# Mutating an antibody Fv against a DUF2922 protein

The target is a DUF2922 domain-containing protein from Limosilactobacillus: METYLKLKFLNSNGKSSFIRISNPKKDLTTDTVGTAMELICSTKAFEKGDTDMYEKALGAKYVTTTENVIFDNKQ

The starting Fv, numbered sequentially along its heavy (H:) and light (L:) chains, is: VH: EVKLVESGGGLVKPGGSLKLSCAASGFTVGDYAISWIRQTPEKRLEWVATIDDDDSDTYYPDSVKGRFTISKDNARNTLYLQMSSLRSGDTALYYCTRLLVGKRGTMVWGQGTTVTVSS VL: DVLMTQTPLSLPVSLGDQASISCRSSQSFFKEFAYAKLEWYLQKPGQSPKLLIYKASNRASGVPDRFSGSGSGTDFTLKISRVEAEDLGVYYCFQFMFSRMTFGSGTKLEIK

Backbone model:
């Protein structure tokens, strides 16, 4: 069972972009995460080609994944 | 050319329902975040819904949450705004908008469709 | 929630006058964030809103240089150095912050 924080943005072309934070602090607030995301949006260092990767902040969520193995050749 | 054309507005009584449509051309609706923004008779602009391109996540202000639903139909290249439990305060010109068009973050707006909630 | 207060709500002018419109945001950001947040729109009669200024001070394509934006933090100003008839309409400030879109109350620029 693994939990990460997924930060979702729009890039400068209006498409989704993401930052994944491993082993996040629990119970982060909207204000804390939102302020961090807006700081990321204000930074020009996150350009990829002609695209600013994190132009607008959309949302953030904790994502927990579990695997229920049906078949596996491993020991 | 990015274009958006709204339709489906009309007169409806309080408590009623109405479904607005936004026909898109020049882009695929499934690939971009698209919003509904309304203009009240007092000329205030109010955001009411956004649907994005990642799992079609939706976003609403508290004033419409639970009453309005934004959705898309990729086959028809069209967005919808399903409105229910309408109140007189929902009377407005409803615009469909696409965010962040071009390198400067420009919105593209449609012409709007009018919703009137009146007894 | 961010609240955007514009002053004045109505601004009567003569053609050729200077005009100044203020926008105050209830949410404070330091100067290094201001350029990413604030936009100005003009809605002319019978039209949809059109972008004038983005990132507080940058003119959108086709916007005359008589329009200028300034400010930072919570206080922003739009200035028109010489008002022309085509500038009449309603001006809105706008922010996209914390996943929310917020418009100012609007300022109607009209002839005296």

All structures and outcomes here come from comparing computed models, and none is measured.

## Variant 1: H:Y59H, L:F33Y, L:F98A, L:S99T

In the starting design, our reference, H:Y59 hydrogen-bonds to target K8 and touches L58 (target residues carry no prefix). L:F33 touches L39, L:F98 lies against G34 and E38, and L:S99 hydrogen-bonds to the backbone of A57 and L58. Do these mutations reduce predicted affinity?

Prediction: Yes, it seems to fall sharply. No reliable pose emerges. Losing the L:F98 ring against the target's helix may contribute, but no mutation is tested alone.

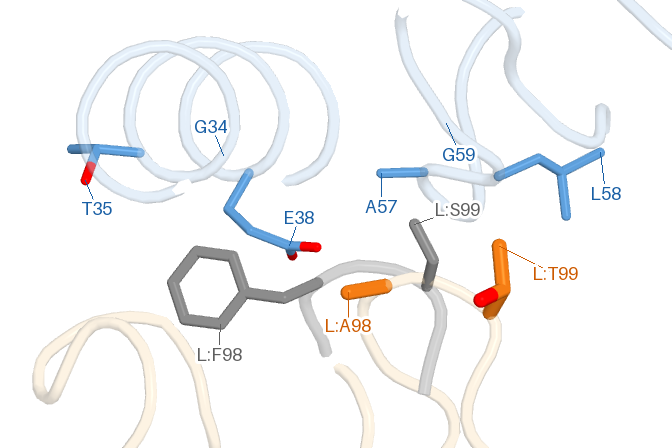
L:F98A and L:S99T near target G34, E38, A57 and L58, with old side chains gray, new ones orange and target residues blue. The close-ups each come from a single predicted structure, whose polar contacts are dashed; only those that persist from model to model count as bonds in the text.

## Variant 2: H:A33Q, H:D53W, L:F33V, L:E39Q

H:A33 touches L10 and pairs with the G14 backbone, H:D53 hydrogen-bonds to S16, L:F33 meets L39, and L:E39 forms a salt bridge with K56. Is this variant expected to bind worse than the reference?

Prediction: Yes, it is expected to bind far worse. Its placement is uncertain. Larger side chains may crowd G14 and S16, and glutamine cannot balance the charge of K56.

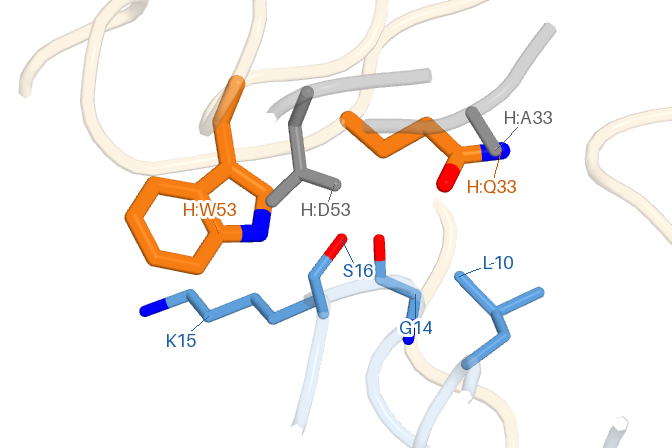
H:D53W and H:A33Q with target L10, G14, K15 and S16.

## Variant 3: H:Y32S, H:D54H, L:F29N, L:E32L

H:Y32 rests against K15, and H:D54 forms salt bridges with K6 and K8. L:F29 and L:E32 make no consistent contact. What happens to modelled binding with these mutations?

Prediction: Modelled binding gets weaker. The pose is unresolved, though removing an acid beside the lysines is a plausible cost.

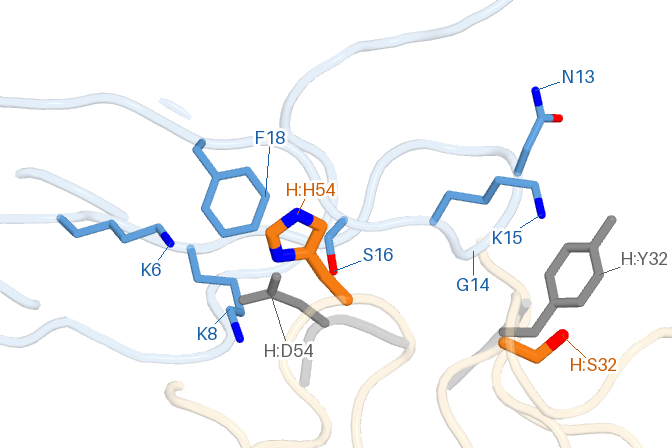
H:D54H and H:Y32S with target K6, K8, K15 and F18.

## Variant 4: H:Y59K

H:Y59 hydrogen-bonds to K8 and leans on L58. Is lysine an upgrade?

Prediction: No, a predicted downgrade, attributable to this mutation alone. The new contacts cannot be trusted, but lysine probably gives up ring packing against L58 while bringing positive charge toward K8.

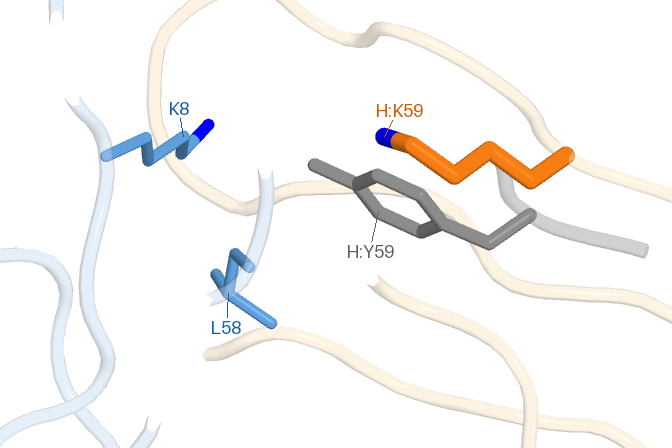
H:Y59K with target K8 and L58.

## Variant 5: H:D52R, H:Y59K, L:K55E, L:S99Y

H:D52 pairs with the charge of K8, H:Y59 contacts K8 and L58, L:K55 grazes target D52 and E55, and L:S99 holds the backbone of A57 and L58. Do these mutations reduce computed affinity?

Prediction: Yes, it seems to drop greatly, with no dependable pose. H:Y59K alone costs less, so the others probably add damage, perhaps through repulsion between H:R52 and K8.

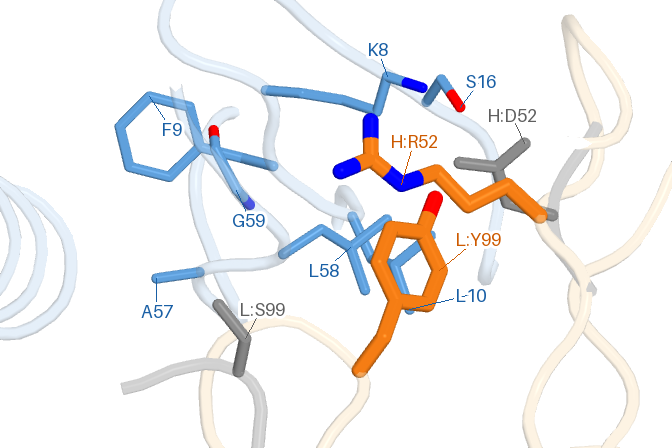
L:S99Y and H:D52R, laid onto the earlier design's pose, with target K8, L10, A57 and L58.

## Variant 6: H:Y32N, H:Y59I, H:R98G, L:F96E

H:Y32 touches K15, H:Y59 meets K8 and L58, H:R98 brushes N13, and L:F96 covers K56 and L58. Is the resulting binder predicted to be worse than the reference?

Prediction: Yes, it is predicted to bind much worse. The model cannot place it reliably. Aromatic packing is probably lost, and a carboxylate is a poor partner for hydrophobic L58.

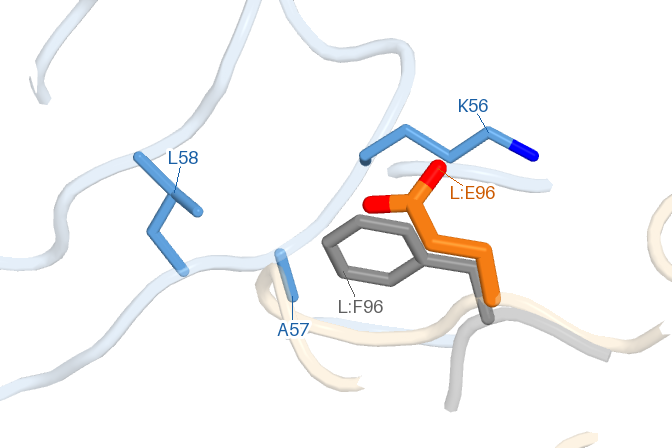
L:F96E, overlaid on the earlier design's pose, with target K56, A57 and L58.

## Variant 7: H:D52Q, H:L100I, L:Y35T, L:F96S

H:D52 forms a salt bridge with K8, and H:L100 sits among L10, G14, E55 and K56. L:Y35 touches S42, while L:F96 meets K56 and L58. What happens to binding if we make these mutations?

Prediction: Computed binding gets much weaker. Without a trustworthy pose, the lost charge and the smaller light-chain side chains are only possible causes.

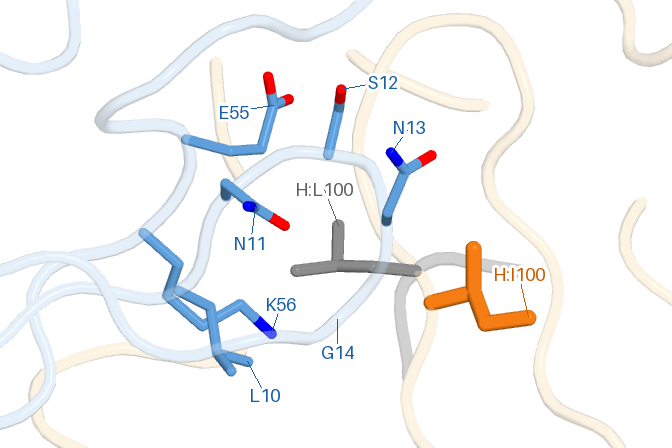
H:L100I with target L10, G14, E55 and K56.

## Variant 8: H:D54E, H:L100D, L:E39L, L:F98Y

H:D54 pairs with K6 and K8, and L:E39 with K56. H:L100 touches L10, G14, E55 and K56, while L:F98 rests on G34 and E38. Is this combination an upgrade?

Prediction: No, a large predicted downgrade, with an unsettled pose. H:D100 might repel E55, and L:L39 cannot form a salt bridge, but the individual effects remain unknown.

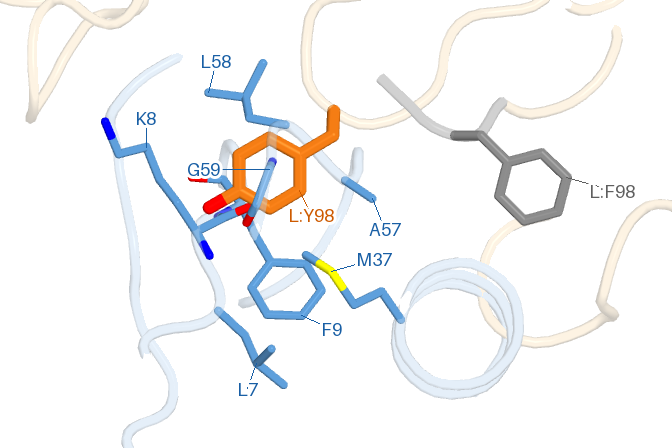
L:F98Y, laid onto the earlier design's pose, with target K8, F9, M37 and L58.

## Variant 9: H:D54H, H:L100Q, L:K37Y, L:F96T

Salt bridges link H:D54 to K6 and K8, and L:K37 to E38. H:L100 contacts L10, G14, E55 and K56, and L:F96 lies on K56 and L58. Do these mutations lower predicted affinity?

Prediction: Yes, it seems to decrease. No clear pose is available, but removing complementary charges from both chains could account for the loss.

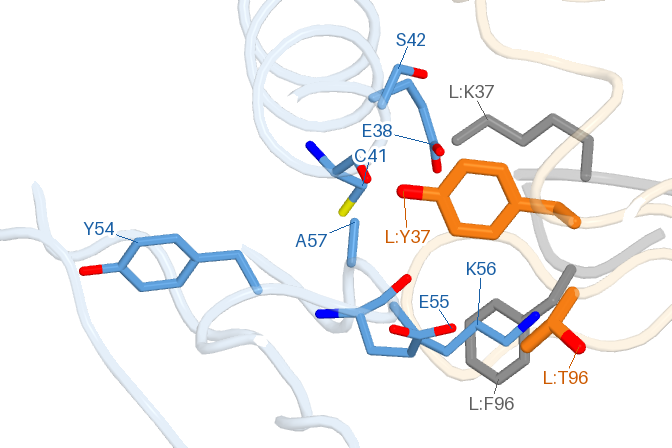
L:K37Y and L:F96T, overlaid on the earlier design's pose, with target E38, S42 and K56.

## Variant 10: L:S99G

L:S99, in CDR-L3, pairs backbone to backbone with A57. It also touches L58 and hydrogen-bonds to that residue's backbone. Is the binder expected to be worse with glycine here?

Prediction: No, it is expected to bind far better, and this variant becomes the reference. L:G99 keeps the A57 bond, which needs no side chain, and gives up the L58 contacts. Elsewhere, H:D55 gains salt bridges with K8 and K61. Glycine's small size and backbone freedom may let the loop settle against the target's strand, bringing the acidic CDR-H2 into better reach of the lysines.

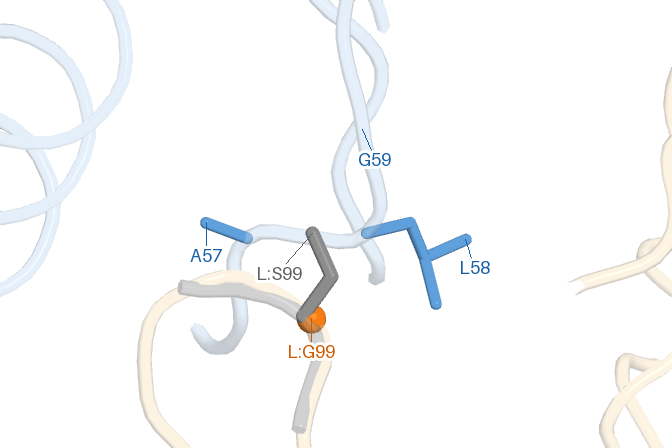
L:S99G with target A57, L58 and G59.

## Variant 11: H:A33V, H:D54E, H:L100H, H:G102R

In the new reference, H:A33 touches L10, H:D54 pairs with K6 and K8, and H:L100 meets L10, G14, E55 and K56. H:G102 has no lasting contact. What happens to binding with this set?

Prediction: Modelled binding improves, and all four mutations carry into the reference. H:V33 touches L10, K15, S16 and L58 and makes a backbone hydrogen bond with G14. H:E54 keeps the salt bridges and reaches F18. H:H100 lies against L10, S12, N13 and G14 and hydrogen-bonds to E55, while H:R102 finds no steady partner.

Nearby, H:Y32 gains contact with G14, and H:R104 touches S12 and forms a salt bridge with E55. Fuller packing and polar partners for E55 may explain the gain, though no single mutation can take credit.

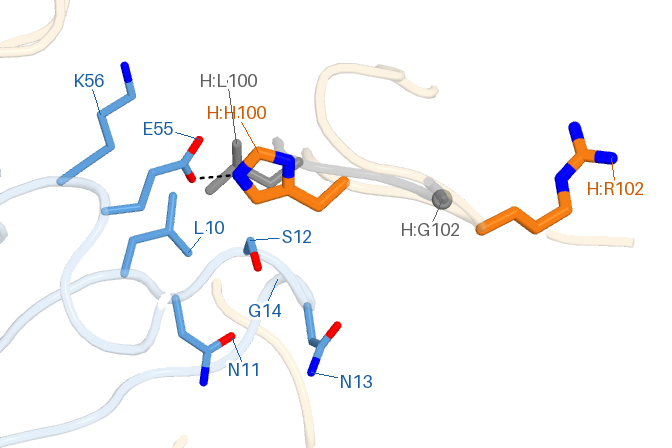
H:L100H and H:G102R with target L10, S12, N13, G14 and E55.

## Variant 12: H:D31E, L:E39Y, L:S61T, L:M97K

H:D31 grazes K15, L:E39 pairs with K56, L:M97 rests on E38, and L:S61 makes no regular contact. Is this variant an upgrade?

Prediction: No, a predicted downgrade. L:Y39 hydrogen-bonds to E55 and touches K56 without a salt bridge, L:K97 only brushes E38, and H:E31 makes a backbone hydrogen bond with K15. L:K37 trades its bond to the E38 backbone for one to C41, and L:F33 leaves T35 and E38. The lost charge pair and looser helix packing probably outweigh the additions.

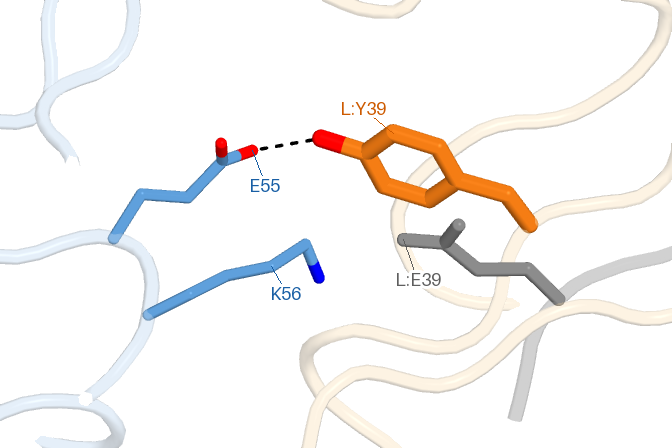
L:E39Y with target E55 and K56.

## Variant 13: H:Y32F, H:D52Y, H:E54V, L:R59K

H:Y32 touches G14 and K15, H:D52 pairs with K8, and H:E54 engages K6, K8 and F18. L:R59 has no stable contact. Do these mutations reduce modelled affinity?

Prediction: Yes, it seems to fall steeply. The pose becomes unreliable, plausibly because acids facing the lysines are removed.

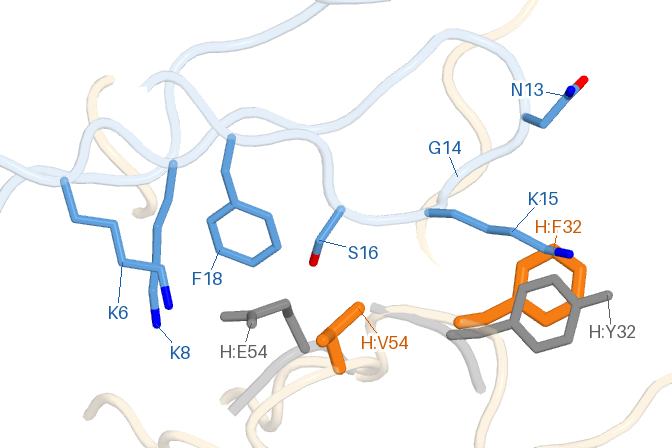
H:E54V and H:Y32F with target K6, K8, K15 and F18.

## Variant 14: H:D31E

H:D31 makes only glancing contact with K15. Is the binder predicted to be worse with the longer acid?

Prediction: No, it is predicted to bind about the same, and the reference stays. H:E31 still just grazes K15. This suggests that the loss in variant 12 comes from its light-chain mutations.

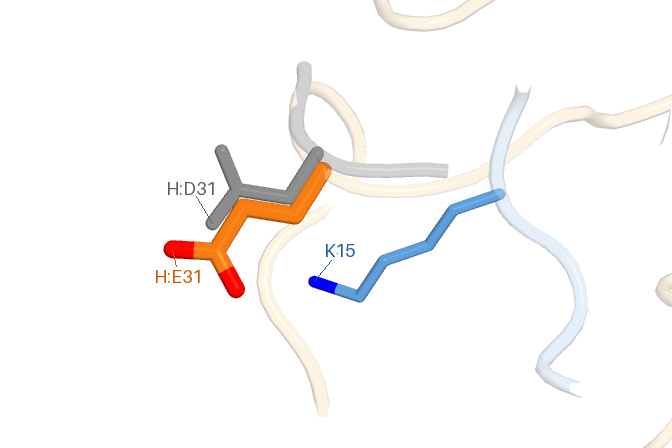
H:D31E with target K15.

## Variant 15: H:D57E, H:Y59F, L:F33E, L:G99D

H:D57 pairs with K8 and K61, H:Y59 touches L58, L:F33 lies on T35 and E38, and L:G99 bonds to the A57 backbone. What happens to binding after these mutations?

Prediction: Computed binding gets far weaker, and the pose shifts. H:E57 and H:F59 keep their partners, but L:E33 loses its contacts and L:D99 loses the A57 bond, merely brushing L58. H:R104 leaves S12 and E55, although L:F30 picks up E38. The light-chain mutations are the likelier causes, with an acid poorly suited to E38 and a side chain where glycine has none.

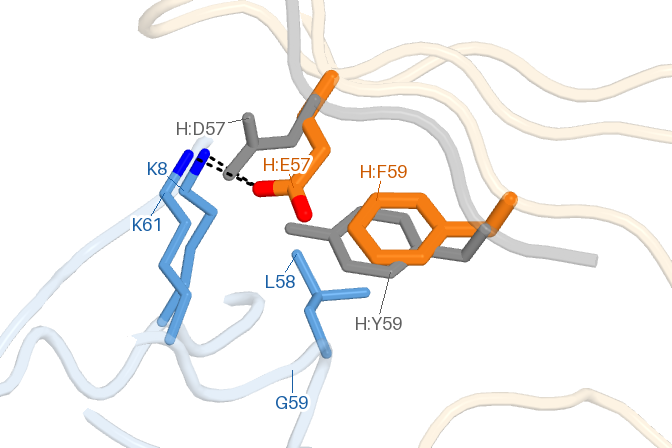
H:D57E and H:Y59F with target K8, L58 and K61.

## Variant 16: L:Y54E

L:Y54 is a framework residue with no consistent target contact. Is glutamate an upgrade?

Prediction: No, more of a predicted sidegrade, and it is not kept. L:E54 sits near the like-charged E55, and L:F33 loses contact with T35. Neither change appears to matter much.

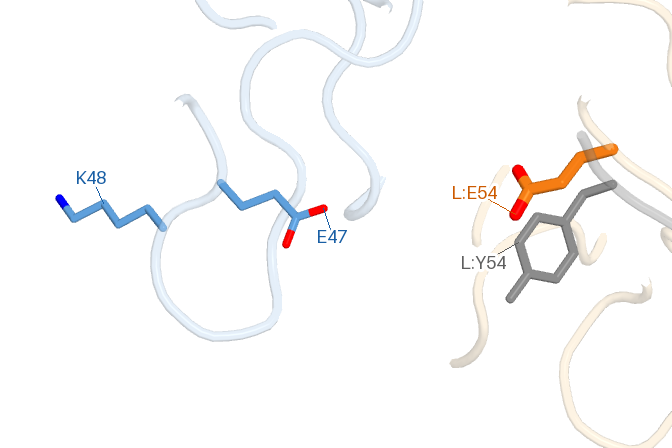
L:Y54E with target E47 and K48.

## Variant 17: H:V101T

H:V101, in CDR-H3, does not steadily touch the target. Does threonine reduce predicted affinity?

Prediction: No, it seems steady, so the reference stands. H:T101 skims S12 and E55. H:L99 gains contact with L10, and L:K55 forms a salt bridge with target D52. Meanwhile, H:H100 loses its E55 hydrogen bond and H:R104 its packing against S12 and E55. These changes may cancel out.

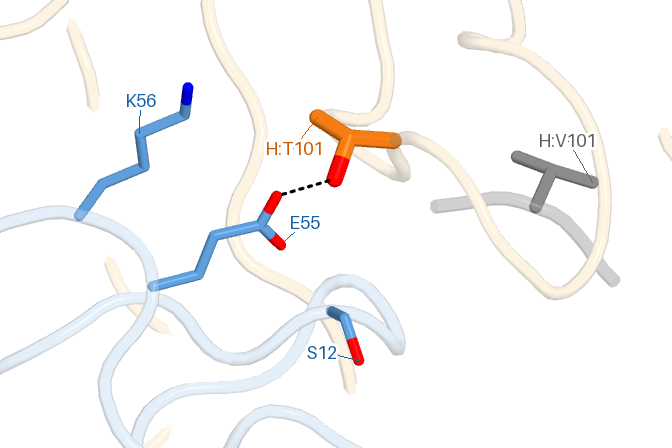
H:V101T, with the old binder laid onto the new pose, near target S12, E55 and K56.

## The resulting design

The best design is variant 11, carrying L:S99G, H:A33V, H:D54E, H:L100H and H:G102R: VH: EVKLVESGGGLVKPGGSLKLSCAASGFTVGDYVISWIRQTPEKRLEWVATIDDEDSDTYYPDSVKGRFTISKDNARNTLYLQMSSLRSGDTALYYCTRLHVRKRGTMVWGQGTTVTVSS VL: DVLMTQTPLSLPVSLGDQASISCRSSQSFFKEFAYAKLEWYLQKPGQSPKLLIYKASNRASGVPDRFSGSGSGTDFTLKISRVEAEDLGVYYCFQFMFGRMTFGSGTKLEIK

It is predicted to bind far better than the starting design, with moderate confidence in its modelled interface.

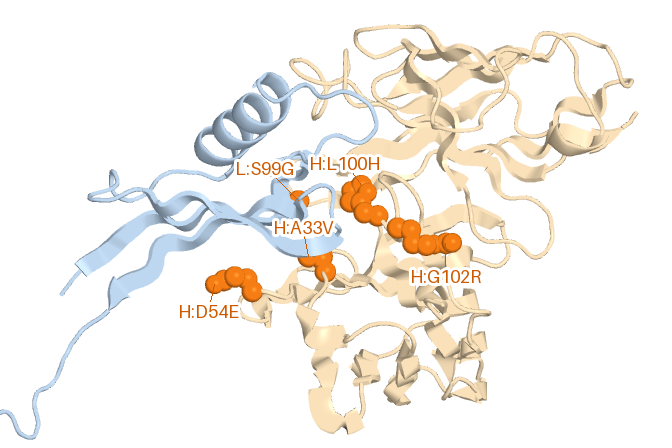
The final complex, with the target pale blue, the binder pale orange and side chains that differ from the start as orange spheres.

## What this target wants from a binder

The predictions favor an acidic CDR-H2, with H:D52, H:E54, H:D55 and H:D57 facing target K6, K8 and K61, and H:D53 hydrogen-bonding to S16. Complementary charges also link L:E39 to K56, L:K37 to E38 and H:R104 to E55.

Glycine at L:99, bonded to the A57 backbone, is the only improvement shown in isolation. H:V33 and H:H100, supported as part of a group, supply compact packing around L10 and a polar ring for E55. The favored design also keeps aromatic H:Y59 and L:F96 against L58, and hydrophobic L:F33, L:M97 and L:F98 along the helix bearing E38.

The predictions argue against lysine at H:59. On the less direct evidence of combined mutations, they also disfavor removing the lysine-facing acids, replacing interface aromatics with small or charged residues, and adding bulk at L:99.